Interviewer: The target is a VapB-type antitoxin from Sulfolobaceae: MEPLKVKLSSGKEIVIDENVITVLNKYARTLLTLEGVAKEINLSGWEEAYDLIKSVPSWVLWTPLEMQKRSG

The starting binder is an antibody Fv: VH: EVQLVESGGGLVQPGGSLRLSCAASGFTLIGSNMHWVRQAPGKGLEWVASIFVDDGYTSYADSVKGRFTISADTSKNTAYLQMNSLRAEDTAVYYCARFHKEPDPSPGGFSANFYWGQGTLVTVSS VL: DIQMTQSPSSLSASVGDRVTITCRASQSIYDELAWYQQKPGKAPKLLIYSASTLQSGVPSRFSGSRSGTDFTLTISSLQPEDFATYYCQQEDFKSYRWTFGQGTKVEIK

The predicted pose of the binder on its target:
């Protein structure tokens, strides 16, 4: 499967790979902060993480990681 | 008004089973994270299990894994905790709790709602 | 696994005192820590989330802070209604398991 790419307002492109999906799912489901998201996926700060959260389709945040992985 | 009402607690012998219910009103379980937390008499809080209702993902404390099953029935707007092979150390008040998160543009990045029921007592004794 | 060490286990203080309670994480958890208050016979009540964000409706005498892996709940001027047990809580992002601190019982002299 080809990974989703998302363009941030800065023009930066983020590949929505397994690690990013895992971190975004944690954000949606736990007390993980935007600052924590930025640190986990090496973004410049919470502002860029917020931009990412707003830029992804909502299903990326809520789709079970297990279901997204079951491509085989 | 958000409300959670636990039921199904009571006295049960070791090795027995109980099913706890957490009936929700004022919101739908869809989009919610639901949790069970217990507190033995005179003791601290112990997390038991969680379900992420939208994807059905569950997690359990080691002390209950294999014996307890958390589930949700969105058509009845109710979460459940099936407790099997009960032991004396499972004696506790069992709370259900709802976690809901709203994104917010800030370093924290969200506001949270935690709602708790008033608990139901489970006593495991001969 | 992340361990949360909460201290003290109990304390006594007078109305008006400044009270501090600490939790130490065994490794970095960023700001992913919550504080709860529990009064006898009642369900826990969320006070602080994300280490320092005050929950709506919680009095401003409550505050939270972080220094590295040390987290502090402060009550700036203890009131009679603050007699309760306080818990910190962390969620493991890998396993989604919750961990509560052992609790701190605050008694009013």
């Amino acid at each position: 499967m080809e990974p989703l790419k998302v363009k941030l307002s800065s023009g930066k492109e983020i590949v929505i790979d397994e690690n990013v999906i895992t971190v975004l799912n944690k954000y949606a489901r736990t007390l993980l902060t935007l600052e924590g998201v930025a640190k986990e996926i090496n973004l410049s700060g919470w502002e860029e993480a917020y931009d990412l959260i707003k830029s992804v389709p909502s299903w990326v945040l809520w789709t079970p990681l297990e279901m997204q992985k079951r491509s085989g | 008004e958000v409300q959670l009402v636990e039921s199904g607690g009571g006295l049960v012998q070791p090795g027995g089973s109980l099913r706890l219910s957490c009936a929700a009103s004022g919101f739908t379980l869809i989009g919610s994270n639901m949790h069970w937390v217990r507190q033995a008499p005179g003791k601290g809080l112990e997390w038991v299990a969680s379900i992420f209702v939208d994807d059905g993902y569950t997690s359990y404390a080691d002390s209950v894994k294999g014996r307890f099953t958390i589930s949700a029935d969105t058509s009845k707007n109710t979460a459940y905790l099936q407790m099997n092979s009960l032991r004396a150390e499972d004696t506790a008040v069992y709370y259900c709790a709802r976690f809901h998160k709203e994104p917010d543009p800030s370093p924290g990045g969200f506001s949270a709602n935690f709602y708790w029921g008033q608990g139901t007592l489970v006593t495991v004794s001969s | 696994d992340i361990q949360m060490t909460q201290s003290p286990s109990s304390l006594s203080a007078s109305v008006g005192d400044r009270v501090t309670i600490t939790c130490r994480a065994s490794q970095s958890i960023y700001d992913e820590l919550a504080w709860y208050q529990q009064k006898p016979g009642k369900a826990p009540k969320l006070l602080i989330y994300s280490a320092s964000t005050l929950q709506s409706g919680v009095p401003s005498r409550f505050s939270g802070s972080r220094s590295g892996t040390d987290f502090t709940l402060t009550i700036s001027s203890l009131q009679p209604e603050d007699f309760a047990t306080y818990y910190c809580q962390q969620e493991d992002f890998k396993s989604y398991r919750w961990t509560f601190g052992q609790g701190t019982k605050v008694e009013i002299k």

Where is the site?

Designer: It centres on the target loop from Thr30 to Thr33 and its flanking helices, extending to Trp46, Tyr50, Trp62 and the loop from Pro64 to Met67. All structures and binding effects here are computed, not measured. Numbering is sequential along each chain. Binder residues are marked VH or VL, and unmarked residues belong to the target.

Interviewer: The starting binder has no reliable pose, so its contacts are unknown. Any binding benefit from tyrosine in place of VL Glu32, in CDR-L1?

Designer: No predicted benefit, no harm. Trading the acid for an aromatic ring leaves the pose unresolved, and the starting sequence remains the working design.

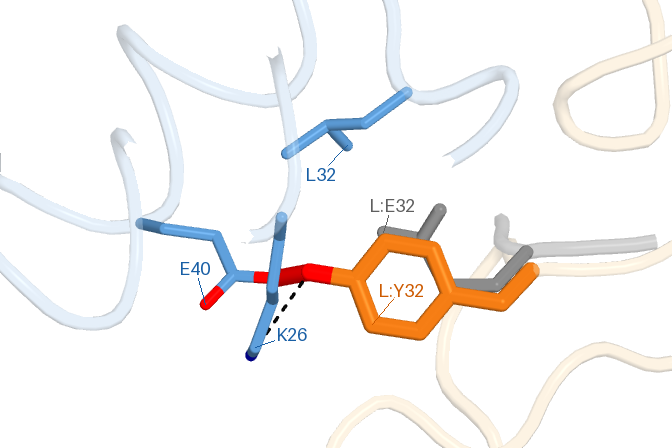
Tyrosine (orange) in place of VL Glu32 (gray), with target Lys26, Leu32 and Glu40 in blue. Only one of the repeated predictions is pictured each time, with dashes for its possible hydrogen bonds; only those that persist from model to model count as bonds in the text.

Interviewer: Does valine in place of VH Phe110, in CDR-H3, with methionine in place of VL Ala34, in CDR-L1, weaken binding?

Designer: No, predicted binding looks unaffected. There is still no dependable pose to interpret, and neither mutation is kept.

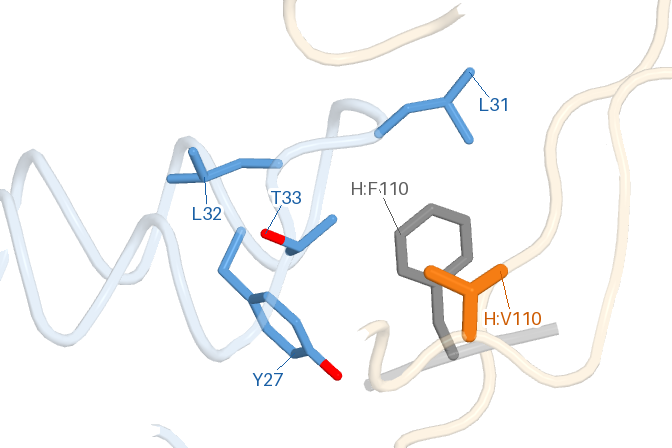
Valine in place of VH Phe110, with target Tyr27, Leu31, Leu32 and Thr33.

Interviewer: Would you expect glutamate in place of VH Asn33, in CDR-H1, and histidine in place of VH Pro107, in CDR-H3, to help engage the target?

Designer: No, they should hinder engagement, so both are dropped. With neither version placed reliably, contacts can't explain why.

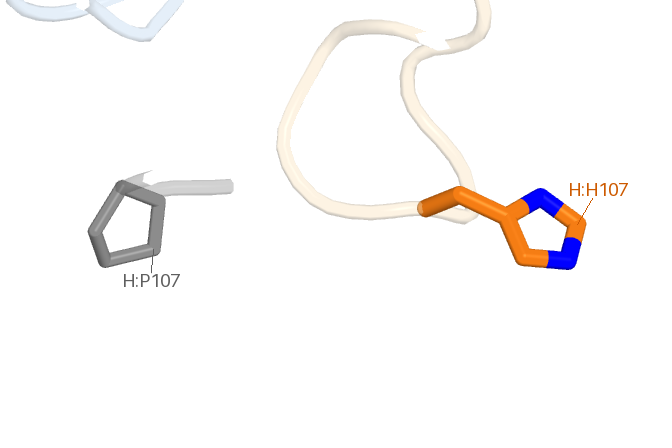
Histidine in place of VH Pro107, with no target residue close enough to draw.

Interviewer: Label the mutant with phenylalanine in place of VH Pro103, in CDR-H3, as gain, loss or neutral for binding.

Designer: A predicted gain. A credible pose appears, with the new ring against Tyr27 and Ala28. It probably supplies a hydrophobic anchor, though removing proline may also free the backbone. This becomes the working design.

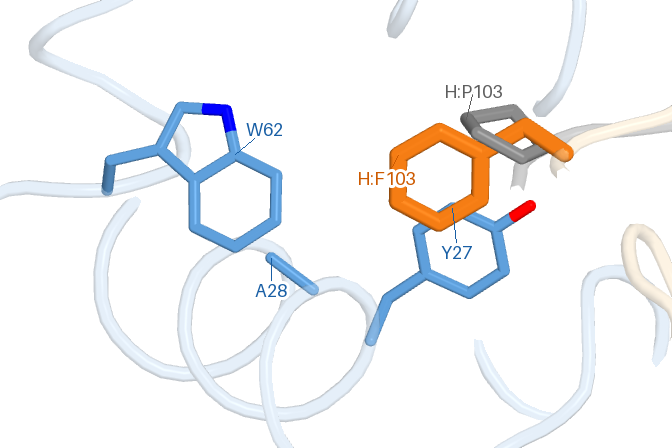
Phenylalanine in place of VH Pro103, with target Tyr27, Ala28 and Trp62.

Interviewer: VL Tyr30, in CDR-L1, just grazes Glu40. Any benefit from phenylalanine in its place?

Designer: None. It's a predicted liability, and the pose becomes uncertain again. Only a hydroxyl is removed, which suggests that the polar tip matters, although so faint a contact hardly explains it. Tyrosine stays.

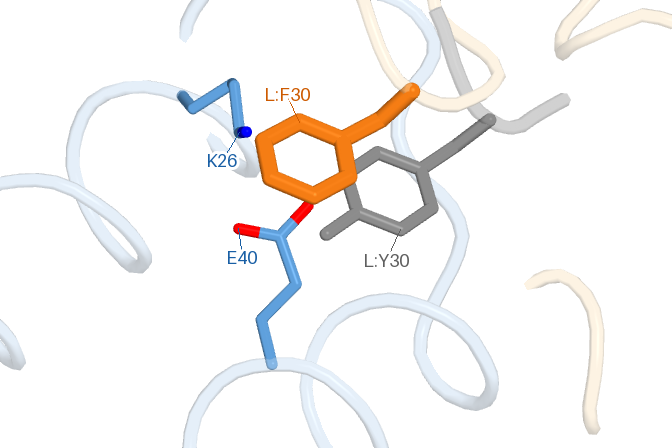
Phenylalanine in place of VL Tyr30, with target Lys26 and Glu40.

Interviewer: Neither VH Ala112, in CDR-H3, nor VL Lys94, in CDR-L3, makes a consistent contact. Does leucine in place of each weaken binding?

Designer: No, it greatly strengthens predicted binding. VH Leu112 meets Leu31, and VL Leu94 meets Leu65. Elsewhere, VH Tyr57 reaches Met67, and VH Lys101 gains contact with Thr30 and a hydrogen bond to the Ala28 backbone, while VL Glu32 leaves Leu31. Covering two target leucines with nonpolar side chains plausibly drives the gain, but neither mutation can be credited alone. Both join the working design.

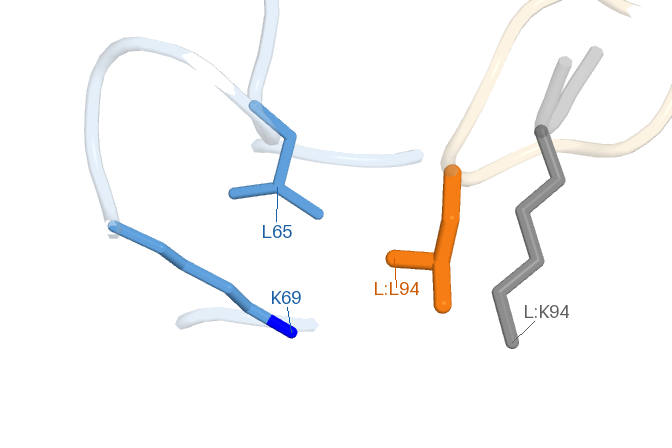
Leucine in place of VL Lys94, with target Leu65 and Lys69.

Interviewer: In CDR-H3, VH Pro107 rests on Glu35 and Trp46 and makes backbone-to-backbone hydrogen bonds with Leu34 and Glu35. VH Gly108 bonds likewise with Leu34. Would you expect arginine in place of each to help?

Designer: No, that should severely hinder engagement. The pose shifts, and VH Arg107 has no lasting contact. VH Arg108 forms a salt bridge with Glu35 and touches Trp46, but the backbone bonds are gone. The charge pair seems a poor exchange for that close main-chain fit, and neither arginine is kept.

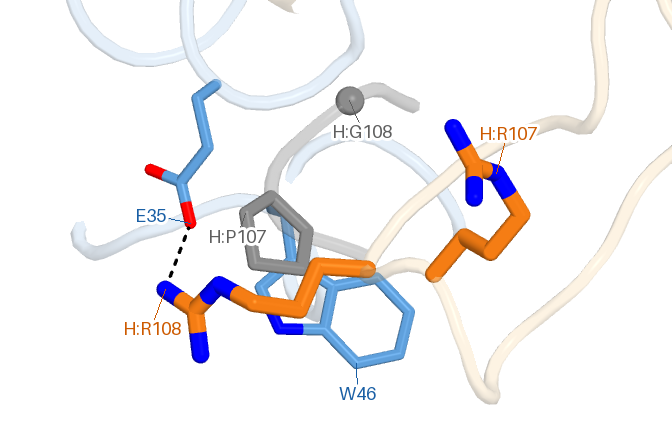
Arginines in place of VH Pro107 and VH Gly108, with target Glu35 and Trp46.

Interviewer: VH Lys101, in CDR-H3, hydrogen-bonds to the backbones of Tyr27, Ala28 and Thr30, and lies against Thr30. Is glycine in its place a gain, loss or neutral?

Designer: A large predicted loss, leaving no trustworthy pose. Lysine's amino group suits the backbone carbonyls exposed where a helix ends. Glycine can't reach them and may also loosen the loop, so lysine stays.

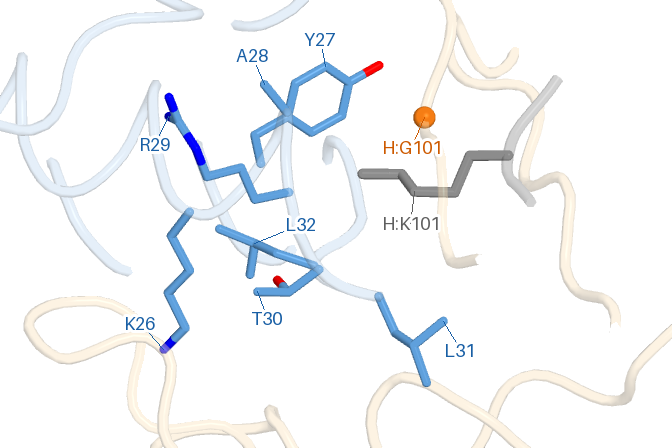
Glycine in place of VH Lys101, with target residues Lys26 through Leu32.

Interviewer: VH Phe52, in CDR-H2, leans on Arg29, and VL Glu91, in CDR-L3, on Thr30. Any benefit from tryptophan in place of the first and asparagine in place of the second?

Designer: No benefit, no harm, by prediction. Both contacts persist, and the tryptophan also reaches Trp62. VL picks up contacts with Leu31 and Leu32, but VH Lys101 and VH Phe110 lose some of theirs. These changes may cancel out, and the working design stands.

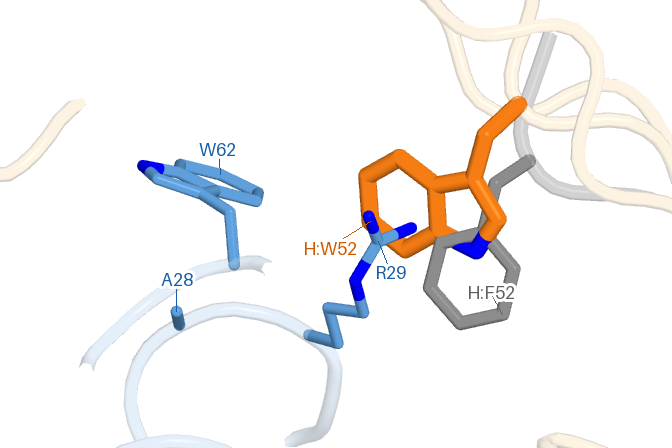
Tryptophan in place of VH Phe52, with target Ala28, Arg29 and Trp62.

Interviewer: Take histidine in place of VH Lys101, with its three backbone partners, and tryptophan in place of VH Phe114, a CDR-H3 residue without a stable contact. Does that weaken binding?

Designer: Yes, in the model it does. Histidine bonds to Tyr27 and Thr30 but misses Ala28, while tryptophan reaches Leu31. The pose shifts, adding contacts around Arg29 but taking VH Phe103 off Tyr27 and Ala28, and VH Tyr57 off Pro64. That displacement may be the cost, and either mutation could cause it. Both are dropped.

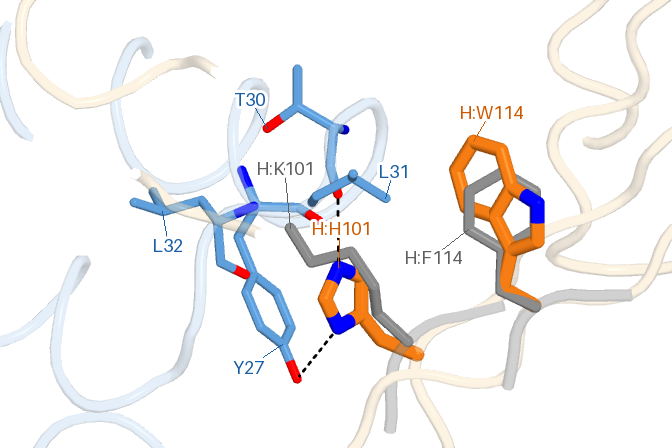
Histidine in place of VH Lys101 and tryptophan in place of VH Phe114, with target Tyr27, Thr30, Leu31 and Leu32.

Interviewer: VL Tyr49, in the framework, sits against Leu31. VL Ser50, in CDR-L2, touches Thr33 and hydrogen-bonds to its backbone. Would you expect tryptophan and asparagine, respectively, in their places to help?

Designer: No, they should hinder engagement badly. Tryptophan only brushes Leu31, and asparagine touches Thr33 without the hydrogen bond. Other contacts go too, including VL Leu94 with Leu65. Larger side chains seem to fit poorly beside this target loop, so the originals stay.

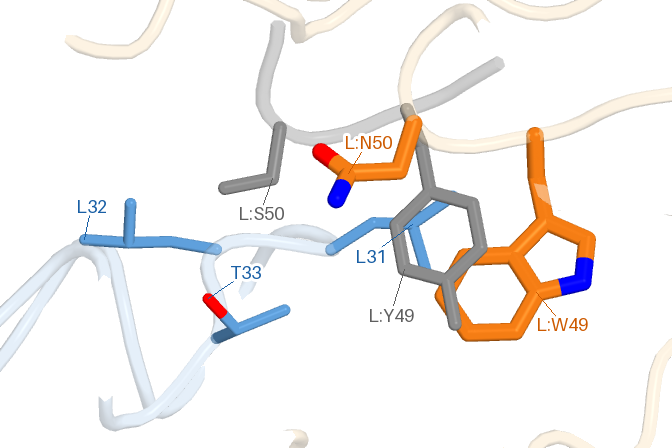
Tryptophan in place of VL Tyr49 and asparagine in place of VL Ser50, with target Leu31, Leu32 and Thr33.

Interviewer: In CDR-H3, the VH Gly109 backbone hydrogen-bonds to Tyr27, and VH Leu112 contacts Leu31. How would you label leucine in place of VH Gly109 with tryptophan in place of VH Leu112?

Designer: A large computed loss, with no convincing pose left. Added bulk may crowd the interface, or the loop may need glycine's backbone freedom. The two effects can't be separated, and neither mutation carries forward.

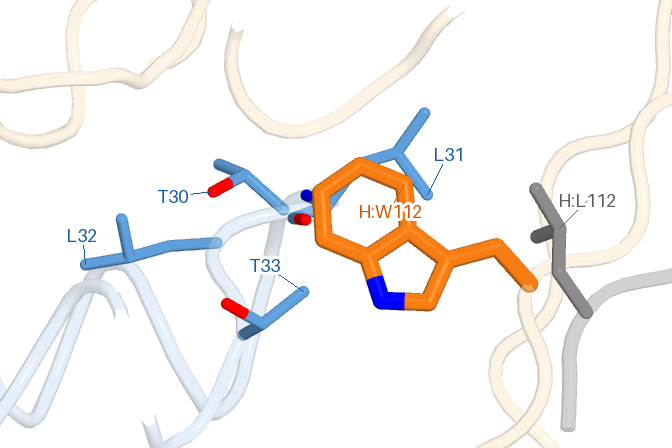
Tryptophan in place of VH Leu112, with target Thr30, Leu31, Leu32 and Thr33.

Interviewer: VL Tyr30 now lies against Glu40. Any benefit from lysine in its place?

Designer: None. It's a liability in the prediction. Lysine might seem a natural partner for Glu40, but it ends up near Lys26, another positive charge. Repulsion and the missing ring probably both contribute, and tyrosine is retained.

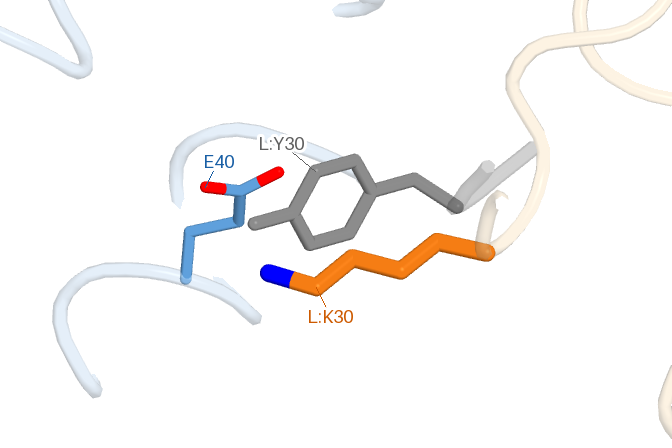
Lysine in place of VL Tyr30, with target Glu40.

Interviewer: Its neighbour VL Asp31 forms a salt bridge with Lys39. Does glycine in its place weaken binding?

Designer: Yes, it's predicted to. Glycine makes no regular contact, and VL Leu94, VH Lys101 and VH Phe110 each lose one, although VL Ser50 gains a bond to the Leu31 backbone. The salt bridge likely helps seat the binder, so aspartate stays.

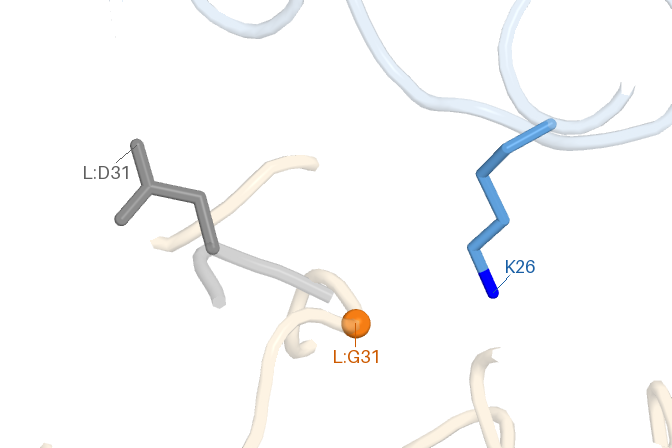
Glycine in place of VL Asp31, with target Lys26.

Interviewer: In CDR-H3, VH Phe103 nestles against Tyr27, Ala28 and Trp62, and VH Pro105 against Tyr50. Is proline in place of VH Phe103, with glycine in place of VH Pro105, a gain, loss or neutral?

Designer: A large predicted loss, and the binder can no longer be placed with confidence. That fits the earlier gain from phenylalanine alone, though glycine may add to the damage by making the loop floppier. Neither is kept.

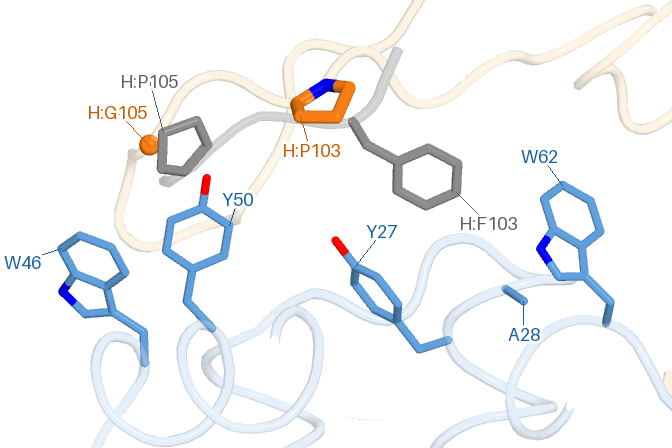
Proline in place of VH Phe103 and glycine in place of VH Pro105, with target Tyr27, Ala28, Trp46, Tyr50 and Trp62.

Interviewer: Would you expect leucine in place of VL Ser50, which bonds to the Thr33 backbone, to help?

Designer: No, it should hinder engagement greatly. Leucine contacts Leu31 instead and the pose moves, separating VL Tyr30 from Glu40 and VH Phe110 from Tyr27. As with the asparagine-containing mutant, the likely lesson is that this spot suits a small polar residue. Serine stays.

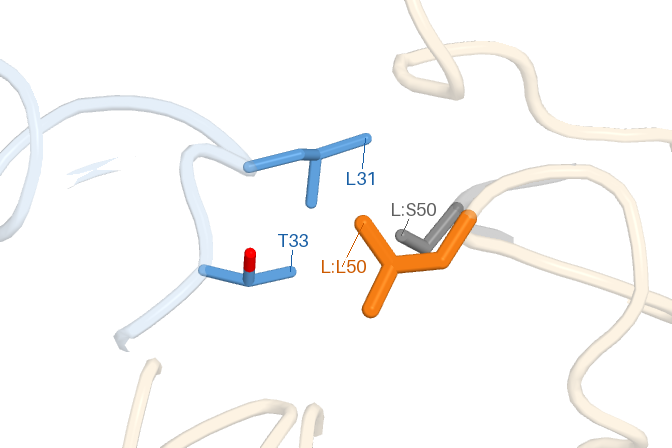
Leucine in place of VL Ser50, with target Leu31 and Thr33.

Interviewer: VH Gly108 pairs its backbone with that of Leu34. Any benefit from histidine in its place?

Designer: Yes, a predicted benefit. Histidine keeps that bond and adds packing against Thr33. VH Lys101 gains contact with Leu31 and VL Tyr96 bonds to the Leu65 backbone, though VH Pro107 gives up its bond to Leu34. There is apparently room for a side chain here while some backbone pairing survives, which it didn't in the double arginine mutant. Histidine enters the working design.

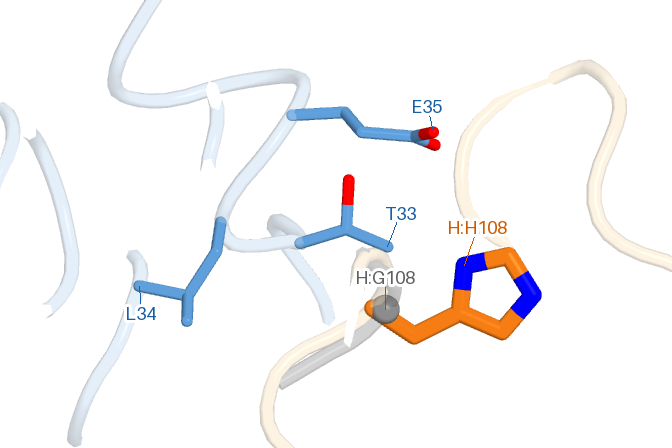
Histidine in place of VH Gly108, with target Thr33, Leu34 and Glu35.

Interviewer: VH Asp104, in CDR-H3, only skims Leu34 and Tyr50. Does lysine in its place weaken binding?

Designer: Yes, modelled binding is weaker. Lysine skims the same residues, so local contacts don't explain it. Elsewhere, the backbone bonds to Ala28 and Leu65 disappear and VH Phe110 leaves Tyr27, so the charge reversal may disturb the loop indirectly. Aspartate stays.

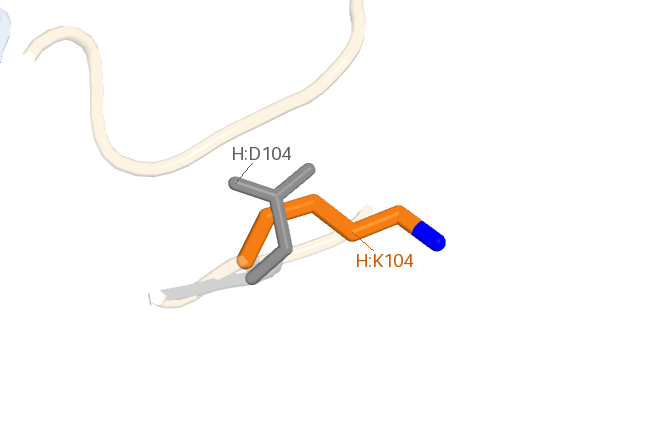
Lysine in place of VH Asp104, with no target residue near enough to show.

Interviewer: Which design is best overall?

Designer: The one with phenylalanine in place of VH Pro103, histidine in place of VH Gly108, and leucines in place of VH Ala112 and VL Lys94: VH: EVQLVESGGGLVQPGGSLRLSCAASGFTLIGSNMHWVRQAPGKGLEWVASIFVDDGYTSYADSVKGRFTISADTSKNTAYLQMNSLRAEDTAVYYCARFHKEFDPSPHGFSLNFYWGQGTLVTVSS VL: DIQMTQSPSSLSASVGDRVTITCRASQSIYDELAWYQQKPGKAPKLLIYSASTLQSGVPSRFSGSRSGTDFTLTISSLQPEDFATYYCQQEDFLSYRWTFGQGTKVEIK

Its predicted binding is far better than the starting binder's, and the modelled interface is moderately confident.

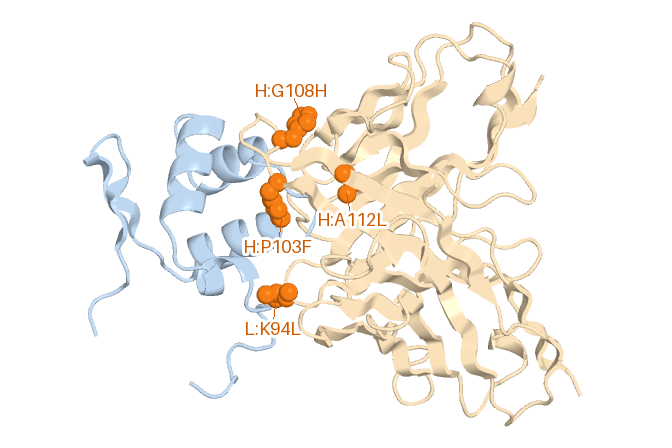
The whole final complex, with the target pale blue, the binder pale orange and side chains that differ from the start as orange spheres.

Interviewer: What does this target want from a binder?

Designer: The predictions favor a CDR-H3 that combines hydrogen bonds to the target backbone with hydrophobic packing. That means lysine at VH 101 for the backbones of Tyr27, Ala28 and Thr30, and an aromatic ring at VH 103 by Tyr27 and Trp62. It also means proline, histidine and glycine at VH 107 to 109, fitting closely against Tyr27 and the stretch from Thr33 to Glu35. Leucines at VH 112 and VL 94, supported only as a pair, cover Leu31 and Leu65.

Around that core, they favor tyrosine at VL 30, an acid at VL 31 facing Lys39, and a small serine at VL 50. They disfavor positive charge at VL 30 or VH 104, extra bulk at VL 50, and mutations that win a new side-chain contact by displacing the established network of backbone bonds.